# Substitutions in a nanobody designed against a DUF2249 domain-containing protein

The target was a DUF2249 domain-containing protein.

Target sequence: MADLQLDLRGLAPPEPMERILQWLDAASAGETLLAHLPHTPYPLYDHLRLRRCHWECAEQADGSALLCVQRD

Starting nanobody, numbered sequentially along the chain: QVQLVESGGGVVQTGDSLMLSCTVSGHFFSVLAMGWFRQTPRKQREFVAAISSRGTTTIYGNSVKGRFTVSRDNAKNMVYLRMNSLKPEDTAVYFCAVRFFFGRDSIGAEEYKYWGQGTQVTVSS

Computed backbone of the complex, before any changes:
């Protein structure tokens, strides 16, 4: 997609979350991030709820997760 | 990065059934929503069907509701369109397309980011 795709599976907490929030705080409306995460990012969800965005997450069979986040 | 290839088009008779397939490259397929559109000469691209990333929610265009079924297989990176009770007015090039999120605005072609090249379906009377 026109936006950003990140593979964050090599990173230890809290770095995957910090990278996503850093991107989101700098994003313009309509910009979208696709991220591959080492696991379902439960701690991230409260941070996302406080921002103007929406997201979807799919847990993978290997325990990793795919995340799509769009700045509103 | 995301490539879509439609297949399964052809020439059929009124009343026949046909199944289109769309192969989607990339490993983010399971978080992406998908749609089917069709195009005839001299008309705008018409919405046919859309399906959510998990396959649990679908929307159909009024002209195809009850006759067409959209489905997906996330393990195979595939989206399908089963077309039953085909009519000459279903003759068109059919395109699959991907967008980030499913919603009621999924009927708008402008909301889709990547598109396939299309497959021709021709329905003879």
């Amino acid at each position: 997609m026109a936006d950003l795709q990140l593979d964050l599976r090599g990173l230890a907490p809290p770095e995957p979350m910090e990278r996503i929030l850093q991107w989101l705080d700098a994003a313009s409306a309509g910009e979208t991030l696709l991220a591959h995460l080492p696991h379902t990012p439960y701690p991230l969800y409260d941070h996302l709820r406080l921002r103007r965005c929406h997201w979807e997450c799919a847990e993978q069979a290997d325990g990793s997760a795919l995340l799509c986040v769009q700045r509103d | 990065q995301v490539q879509l290839v439609e297949s399964g088009g052809g020439v059929v008779q009124t009343g026949d059934s046909l199944m289109l397939s769309c192969t989607v490259s990339g490993h983010f397929f399971s978080v992406l929503a998908m749609g089917w559109f069709r195009q005839t000469p001299r008309k705008q691209r018409e919405f046919v069907a859309a399906i959510s990333s998990r396959g649990t929610t679908t929307i159909y265009g009024n002209s195809v509701k009850g006759r067409f079924t959209v489905s997906r297989d996330n393990a195979k990176n595939m989206v399908y369109l089963r077309m039953n009770s085909l009519k000459p007015e279903d003759t068109a090039v059919y395109f699959c397309a991907v967008r980030f999120f499913f919603g009621r605005d999924s009927i708008g072609a402008e909301e889709y980011k990547y598109w396939g090249q299309g497959t021709q379906v021709t329905v003879s009377s």

All structures and binding outcomes below were predicted by computation rather than measured.

## Trial 1: F100L

F100L replaced a CDR3 phenylalanine that rested against target Met1, Thr32, Leu34 and Cys68. Carrying F100L, the nanobody was predicted to be a weaker binder than the starting design, which remained the incumbent, or best design so far. Leu100 kept those neighbors and added target Ala2, suggesting that a branched side chain could reach this patch but covered it less well than a flat ring.

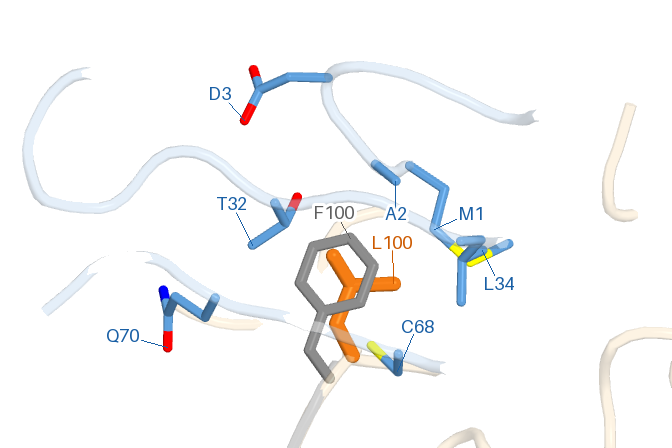
F100L near target Met1, Thr32, Leu34 and Cys68, with the old side chain gray, the new one orange and target residues blue. Here and below, any dashes link polar atoms that lie close in one sampled model; the text follows the consensus of the predictions, so the two can differ.

## Trial 2: S53R

S53R lengthened a CDR2 residue that hydrogen-bonded to target Glu56. In this variant, the modeled association was about as strong as in the incumbent, so serine stayed. Arg53 lay against target Glu56 and Ala58, forming a salt bridge with the former and a hydrogen bond to the Cys57 backbone. The cost of immobilizing and desolvating arginine may have canceled these gains.

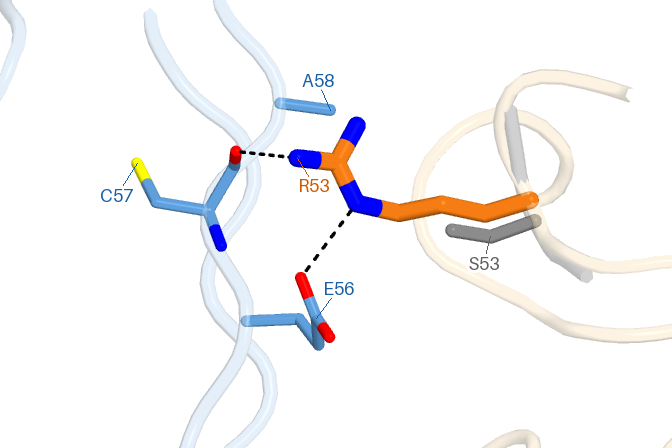
S53R beside target Glu56, Cys57 and Ala58.

## Trial 3: F28L+F101I+Y114S

Before F28L+F101I+Y114S, Phe28 in CDR1 touched target Gln5, Leu34, Ala35 and Leu66. In CDR3, Phe101 covered target His54, Trp55, Glu56, Cys68, Val69 and Gln70, while Tyr114 had no consistent partner. The predicted effect on binding was severely detrimental, and the set was discarded. The variant could not be placed reliably on the target. Losing both interface rings was a plausible cause, although the substitutions were not separated here.

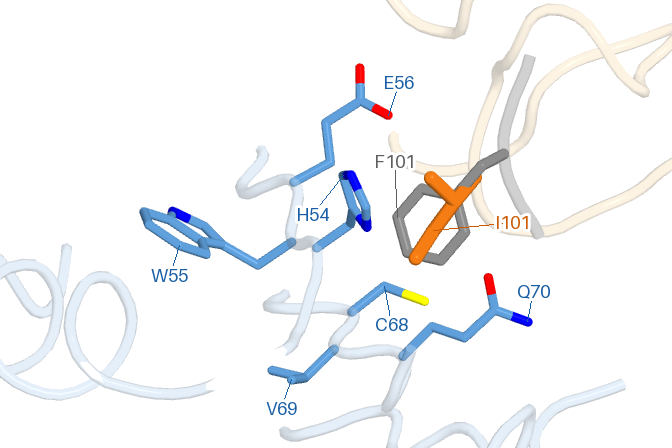
F101I among target His54, Trp55, Glu56, Cys68 and Gln70.

## Trial 4: F100M

F100M put a flexible thioether in place of the CDR3 ring lying on target Met1, Thr32, Leu34 and Cys68. The substitution compromised predicted affinity and was dropped. Met100 retained those contacts and reached target Ala2, while binder Val2 met target Met1. As with leucine, hydrophobicity apparently could not replace the ring's breadth and rigidity.

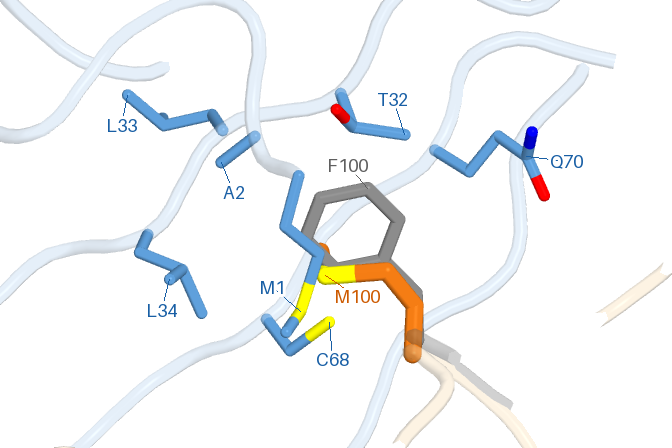
F100M near target Met1, Ala2, Thr32, Leu34 and Cys68.

## Trial 5: R99W+F100E+F101L

R99W+F100E+F101L altered consecutive CDR3 residues. Arg99 made no lasting contact, Phe100 covered the patch around target Leu34, and Phe101 the patch around target Trp55. Swapped into the incumbent, the set greatly impaired computed binding and was rejected. No dependable binding geometry emerged. Placing a carboxylate on a largely nonpolar surface while removing both rings was probably costly, though each substitution's share was unknown.

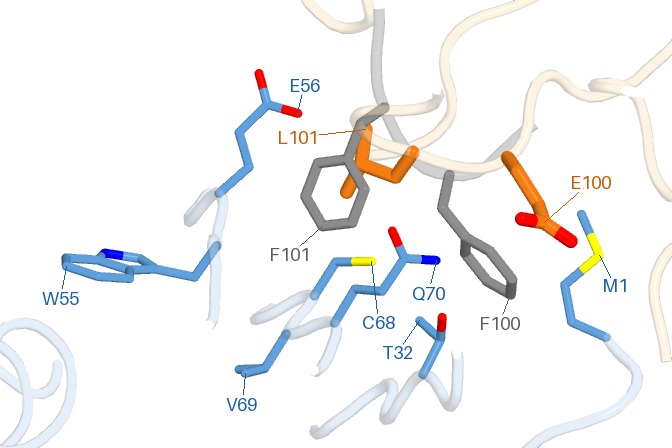
F100E and F101L, laid onto the earlier design's pose, near target Met1, Thr32, Trp55 and Cys68.

## Trial 6: G108E

G108E added an acidic side chain at a CDR3 position with no stable target contact. Compared with the incumbent, its predicted binding was judged better, and it became the new incumbent. Glu108 also found no partner, although binder Phe100 now reached target Ala2. Replacing a flexible glycine may have steadied the loop, an explanation the contacts could not establish.

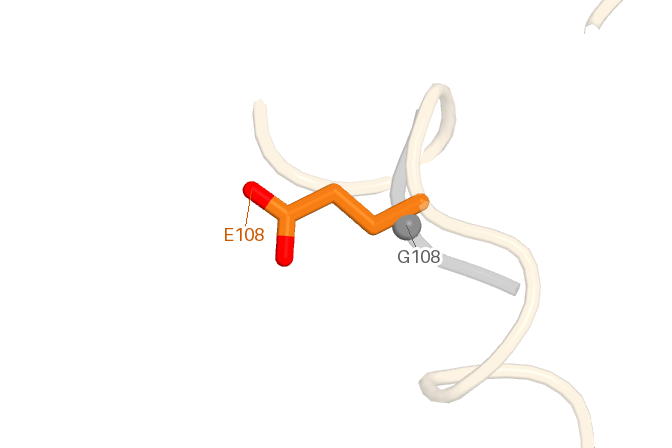
G108E, with no target residue close enough to draw.

## Trial 7: S30A+T57S+G103R

S30A+T57S+G103R changed every CDR. Ser30 in CDR1 grazed target Ala58, Gln60 and Leu66, whereas Thr57 in CDR2 and Gly103 in CDR3 had no regular partners. Carrying the set, the nanobody was predicted to be a stronger binder, and all three substitutions were kept. Ala30 grazed the same residues, Ser57 remained uninvolved, and Arg103 brushed target His54 and Gln70. Alanine may have suited its partly nonpolar surroundings, but no single substitution could be credited.

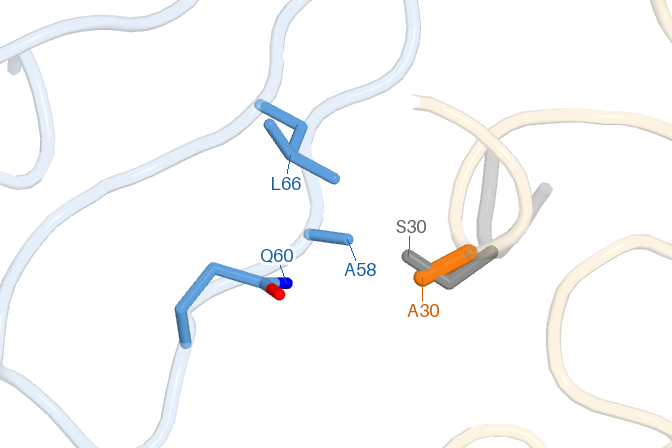
S30A beside target Ala58, Gln60 and Leu66.

## Trial 8: S52N

S52N enlarged a CDR2 serine that did not consistently touch the target. In this variant, the computed association was about as strong as in the incumbent, which stood. Asn52 likewise engaged nothing, so the polar exchange probably went unnoticed at the interface.

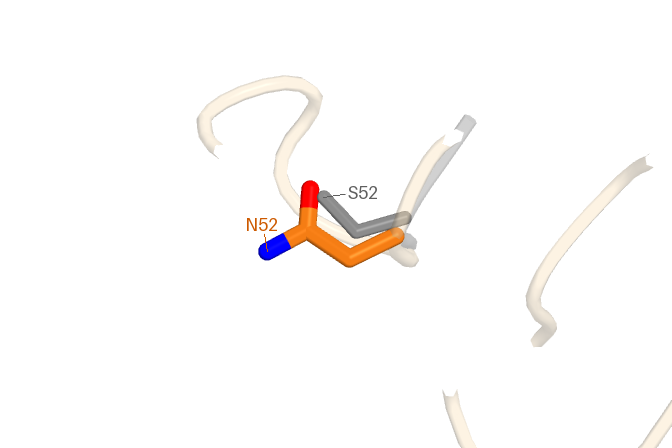
S52N, with no target residue within drawing distance.

## Trial 9: R54W

R54W replaced a CDR2 arginine that hydrogen-bonded to the backbone of target Cys57. Its effect on predicted binding was detrimental, and arginine stayed. Trp54 only skimmed that cysteine. Elsewhere, binder Phe100 traded target Ala2 for Asp3, and binder Tyr114 left target Met1. Binder Lys113 gained a salt bridge to target Asp3 and a hydrogen bond to the Met1 backbone. The bulky indole may have fitted poorly and shifted the interface.

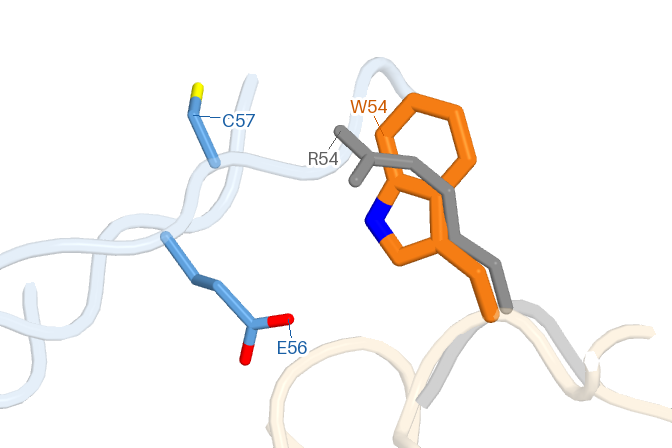
R54W near target Glu56 and Cys57.

## Trial 10: R54H

R54H offered a smaller ring in place of the arginine bonded to the target's Cys57 backbone. The substitution left predicted affinity essentially intact and was not adopted. The binder's His54 preserved the hydrogen bond, suggesting that arginine's length and full positive charge were dispensable.

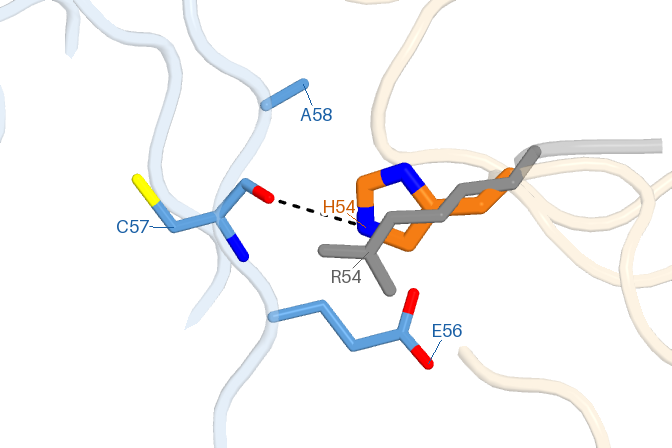
R54H beside target Glu56, Cys57 and Ala58.

## Trial 11: V31P+L32R+K113Y

Before V31P+L32R+K113Y, Val31 in CDR1 nestled among target Cys57, Ala58, Leu66 and Cys68, while its neighbor Leu32 and Lys113 in CDR3 touched target Met1. Introduced into the incumbent, the set sharply impaired modeled binding and was discarded. The variant's position on the target was too uncertain to assign contacts. Proline may have distorted CDR1, or arginine may have brought charge into nonpolar packing, but neither was tested alone.

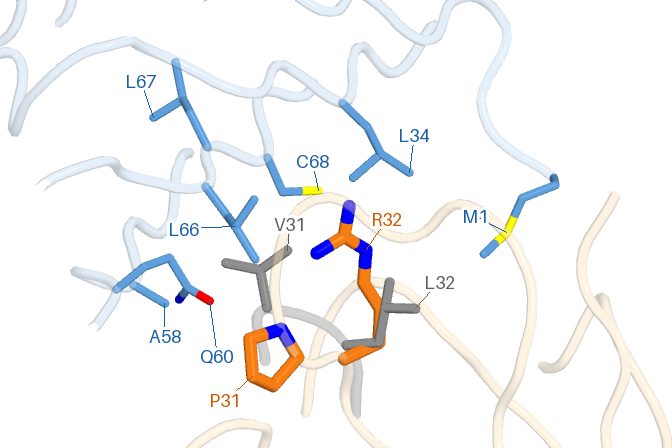
V31P and L32R, superimposed on the earlier design's pose, near target Met1, Leu34, Leu66 and Cys68.

## Trial 12: E110K

E110K reversed the charge of a CDR3 residue with no persistent target contact. Against the incumbent, its predicted binding was judged roughly equivalent, and glutamate stayed. Lys110 also lacked a partner, so charge here probably mattered little.

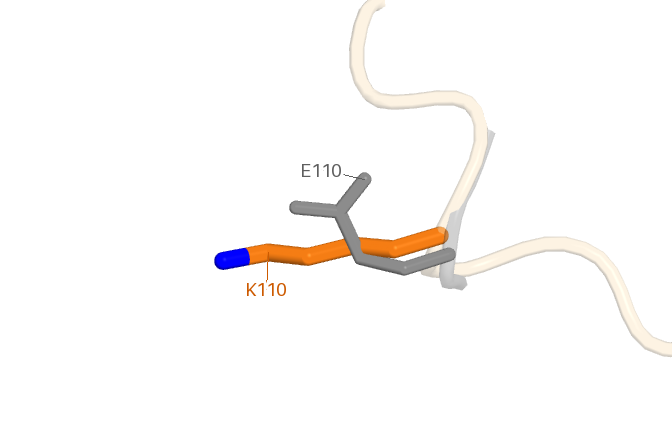
E110K, with no target residue near enough to show.

## Trial 13: Y114W

Y114W enlarged a CDR3 ring that by now leaned on target Met1. Carrying it, the nanobody was expected to bind much like the incumbent, which was retained. Trp114 instead lightly touched target Gln5, binder Leu32 gained target Leu34, and binder Phe100 lost target Ala2. These small exchanges may have balanced out.

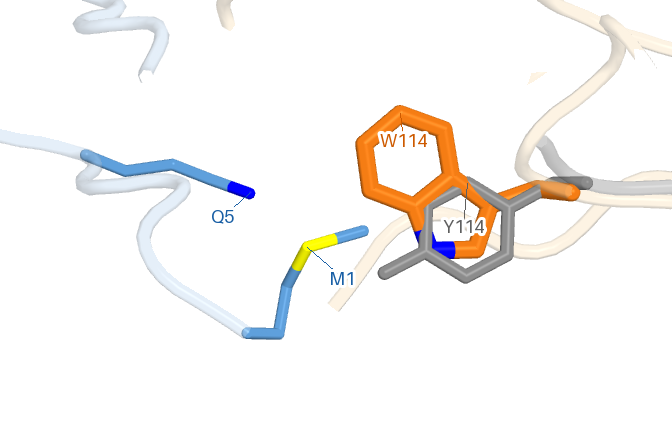
Y114W near target Met1 and Gln5.

## Trial 14: R54N

R54N substituted a short amide for the CDR2 arginine hydrogen-bonded to the target's Cys57 backbone. In this variant, the predicted association was stronger, making it the incumbent. Asn54 made no sustained target contact, so new contacts did not explain the gain. With tryptophan worse and histidine neutral, a compact polar residue may have been easier to accommodate, even without the hydrogen bond.

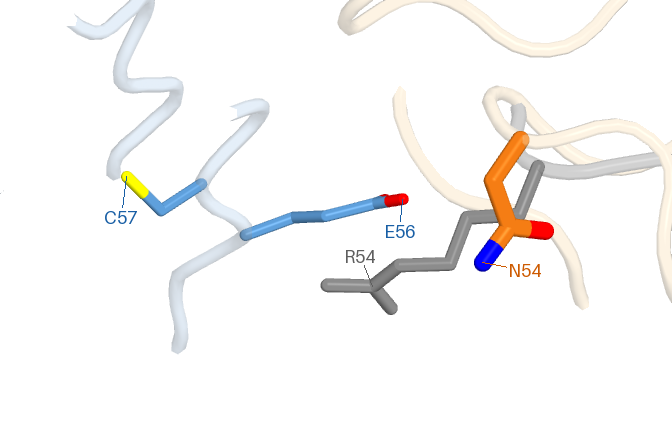
R54N near target Glu56 and Cys57.

## Trial 15: Y114D

Y114D removed a CDR3 tyrosine that lay against target Met1 and now hydrogen-bonded to its backbone. The computed effect on binding was favorable, and the substitution was carried forward. Asp114 scarcely reached that methionine, and binder Phe101 lost target Val69, leaving the gain unexplained by contacts. Since tryptophan had been neutral, small size or negative charge may have mattered more than aromatic packing.

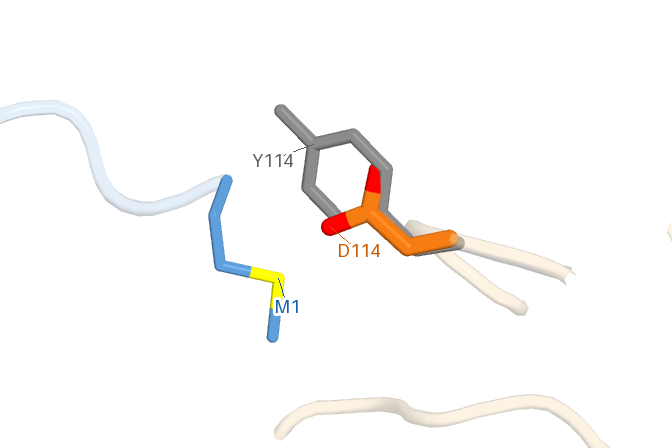
Y114D beside target Met1.

## Trial 16: F101I

F101I, this time alone, replaced the CDR3 ring spanning target His54, Trp55, Glu56, Cys68 and Gln70. It compromised predicted affinity and was rejected. Ile101 no longer reached target Glu56 or Cys68. Binder His27 and Phe28 both lost target His36, and Phe28 also lost target Gln5. A new salt bridge from binder Arg103 to target Asp72 did not compensate. The ring probably bridged neighboring strands in a way that the shorter isoleucine could not.

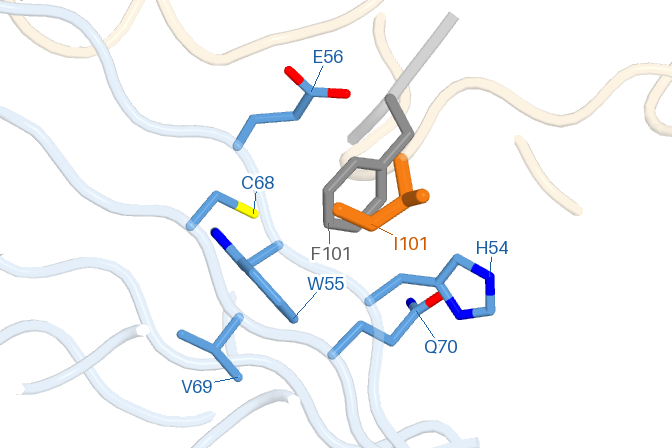
F101I against target His54, Trp55, Glu56, Cys68 and Gln70.

## Trial 17: F28Y

F28Y added a hydroxyl to the CDR1 ring touching target Gln5, Leu34, Ala35, His36 and Leu66. Swapped into the incumbent, it did not appreciably alter predicted binding, so phenylalanine stayed. Tyr28 kept those contacts and hydrogen-bonded to the backbone of target Leu6. That bond may only have repaid the cost of taking the hydroxyl out of water.

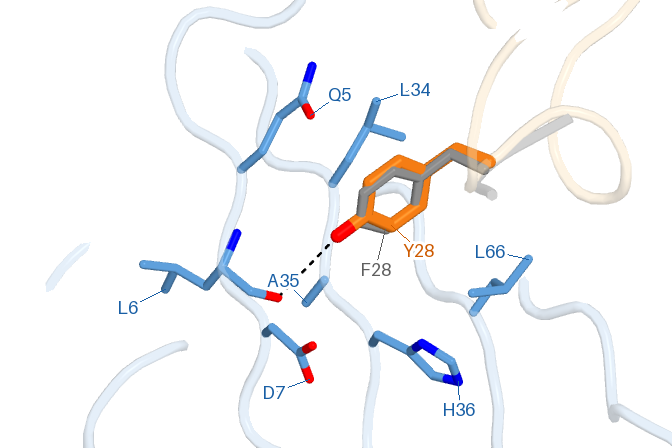
F28Y among target Gln5, Leu6, Leu34, His36 and Leu66.

## Trial 18: V31L+F101D+R103V

Before V31L+F101D+R103V, Val31 in CDR1 contacted target Glu56, Cys57, Ala58, Leu66 and Cys68. In CDR3, Phe101 covered the patch around target Trp55, and Arg103 brushed target His54 and Gln70. Against the incumbent, the variant's predicted binding was judged far worse, and it was dropped.

Leu31 exchanged target Ala58 for Leu67, Asp101 merely grazed target Glu56, and Val103 had no partner. Binder Phe102 moved onto target His54, Trp55 and Cys68, while binder Phe28, Leu32 and Ser53 lost their links to target His36, Met1 and Glu56, respectively. Replacing a ring with an acid beside a glutamate was a likely penalty, though the other substitutions could have contributed.

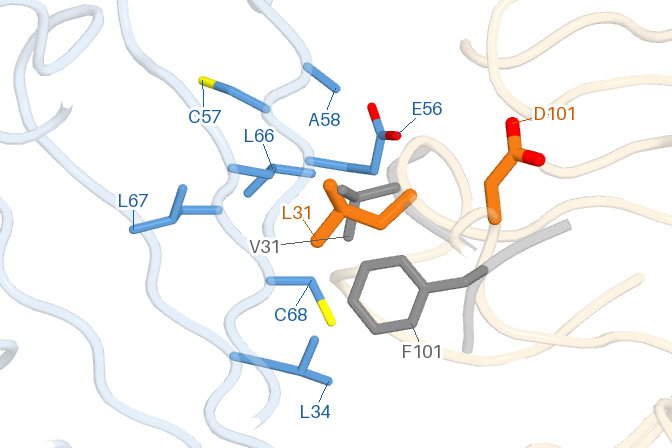
V31L and F101D near target Glu56, Cys57, Leu66 and Cys68.

## Trial 19: L32W

L32W enlarged a CDR1 leucine resting on target Met1. Carrying it, the nanobody was predicted to be a much weaker binder, and the incumbent stood. Trp32 still touched that methionine, but binder His27 lost target His36 and binder Phe100 lost target Leu34. The indole probably crowded other interface residues out of position.

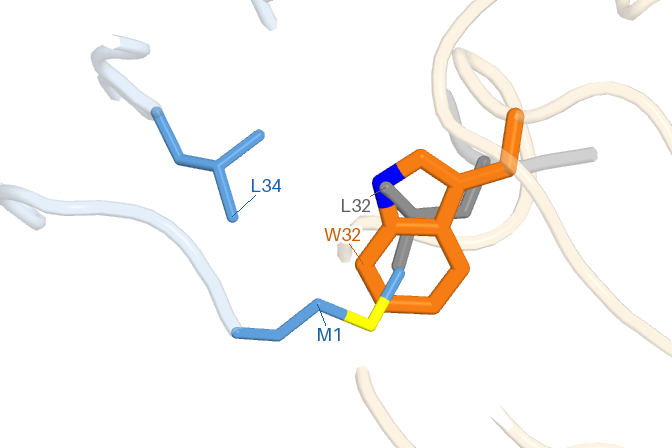
L32W beside target Met1 and Leu34.

## What the predictions favored

The best design carried S30A+R54N+T57S+G103R+G108E+Y114D. It was predicted to bind far better than the starting nanobody, with a confidently modeled interface.

Final sequence: QVQLVESGGGVVQTGDSLMLSCTVSGHFFAVLAMGWFRQTPRKQREFVAAISSNGTSTIYGNSVKGRFTVSRDNAKNMVYLRMNSLKPEDTAVYFCAVRFFFRRDSIEAEEYKDWGQGTQVTVSS

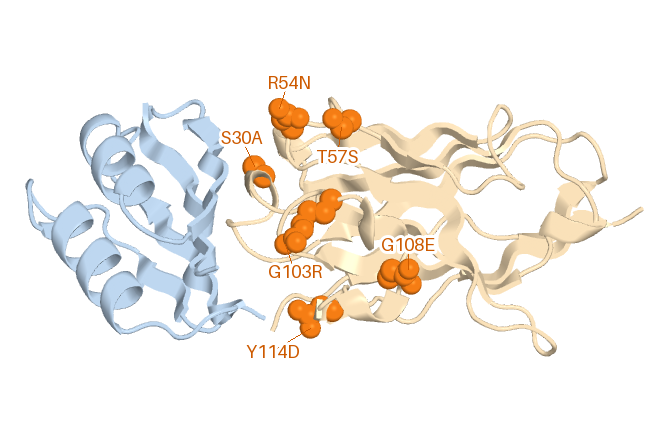
The final complex, with the target pale blue, the binder pale orange and side chains that differ from the start as orange spheres.

The predictions favored a binder that covered the target's strands with closely fitted nonpolar side chains. Phenylalanine was preferred at binder position 100, over target Thr32, Leu34 and Cys68, and at 101, between target Trp55 and Gln70. Either phenylalanine or tyrosine served at 28, against target Leu34 and Leu66. Binder Val31 and Leu32 supplied compact aliphatic packing, although position 31 was never varied alone. Around this core, binder His27 met target His36, binder Ser53 hydrogen-bonded to target Glu56, and binder Val2, Val98 and Lys113 gathered around target Met1.

The predicted gains came from outside the core: Asn54, Glu108, Asp114 and the combination of Ala30, Ser57 and Arg103 all touched the target lightly at most. Extra polar bonds from binder positions 53 and 28 brought no clear benefit. The predictions thus favored preserving the core and adjusting its surroundings, while avoiding aliphatic or acidic replacements at 100 and 101 and tryptophan at 32 or 54.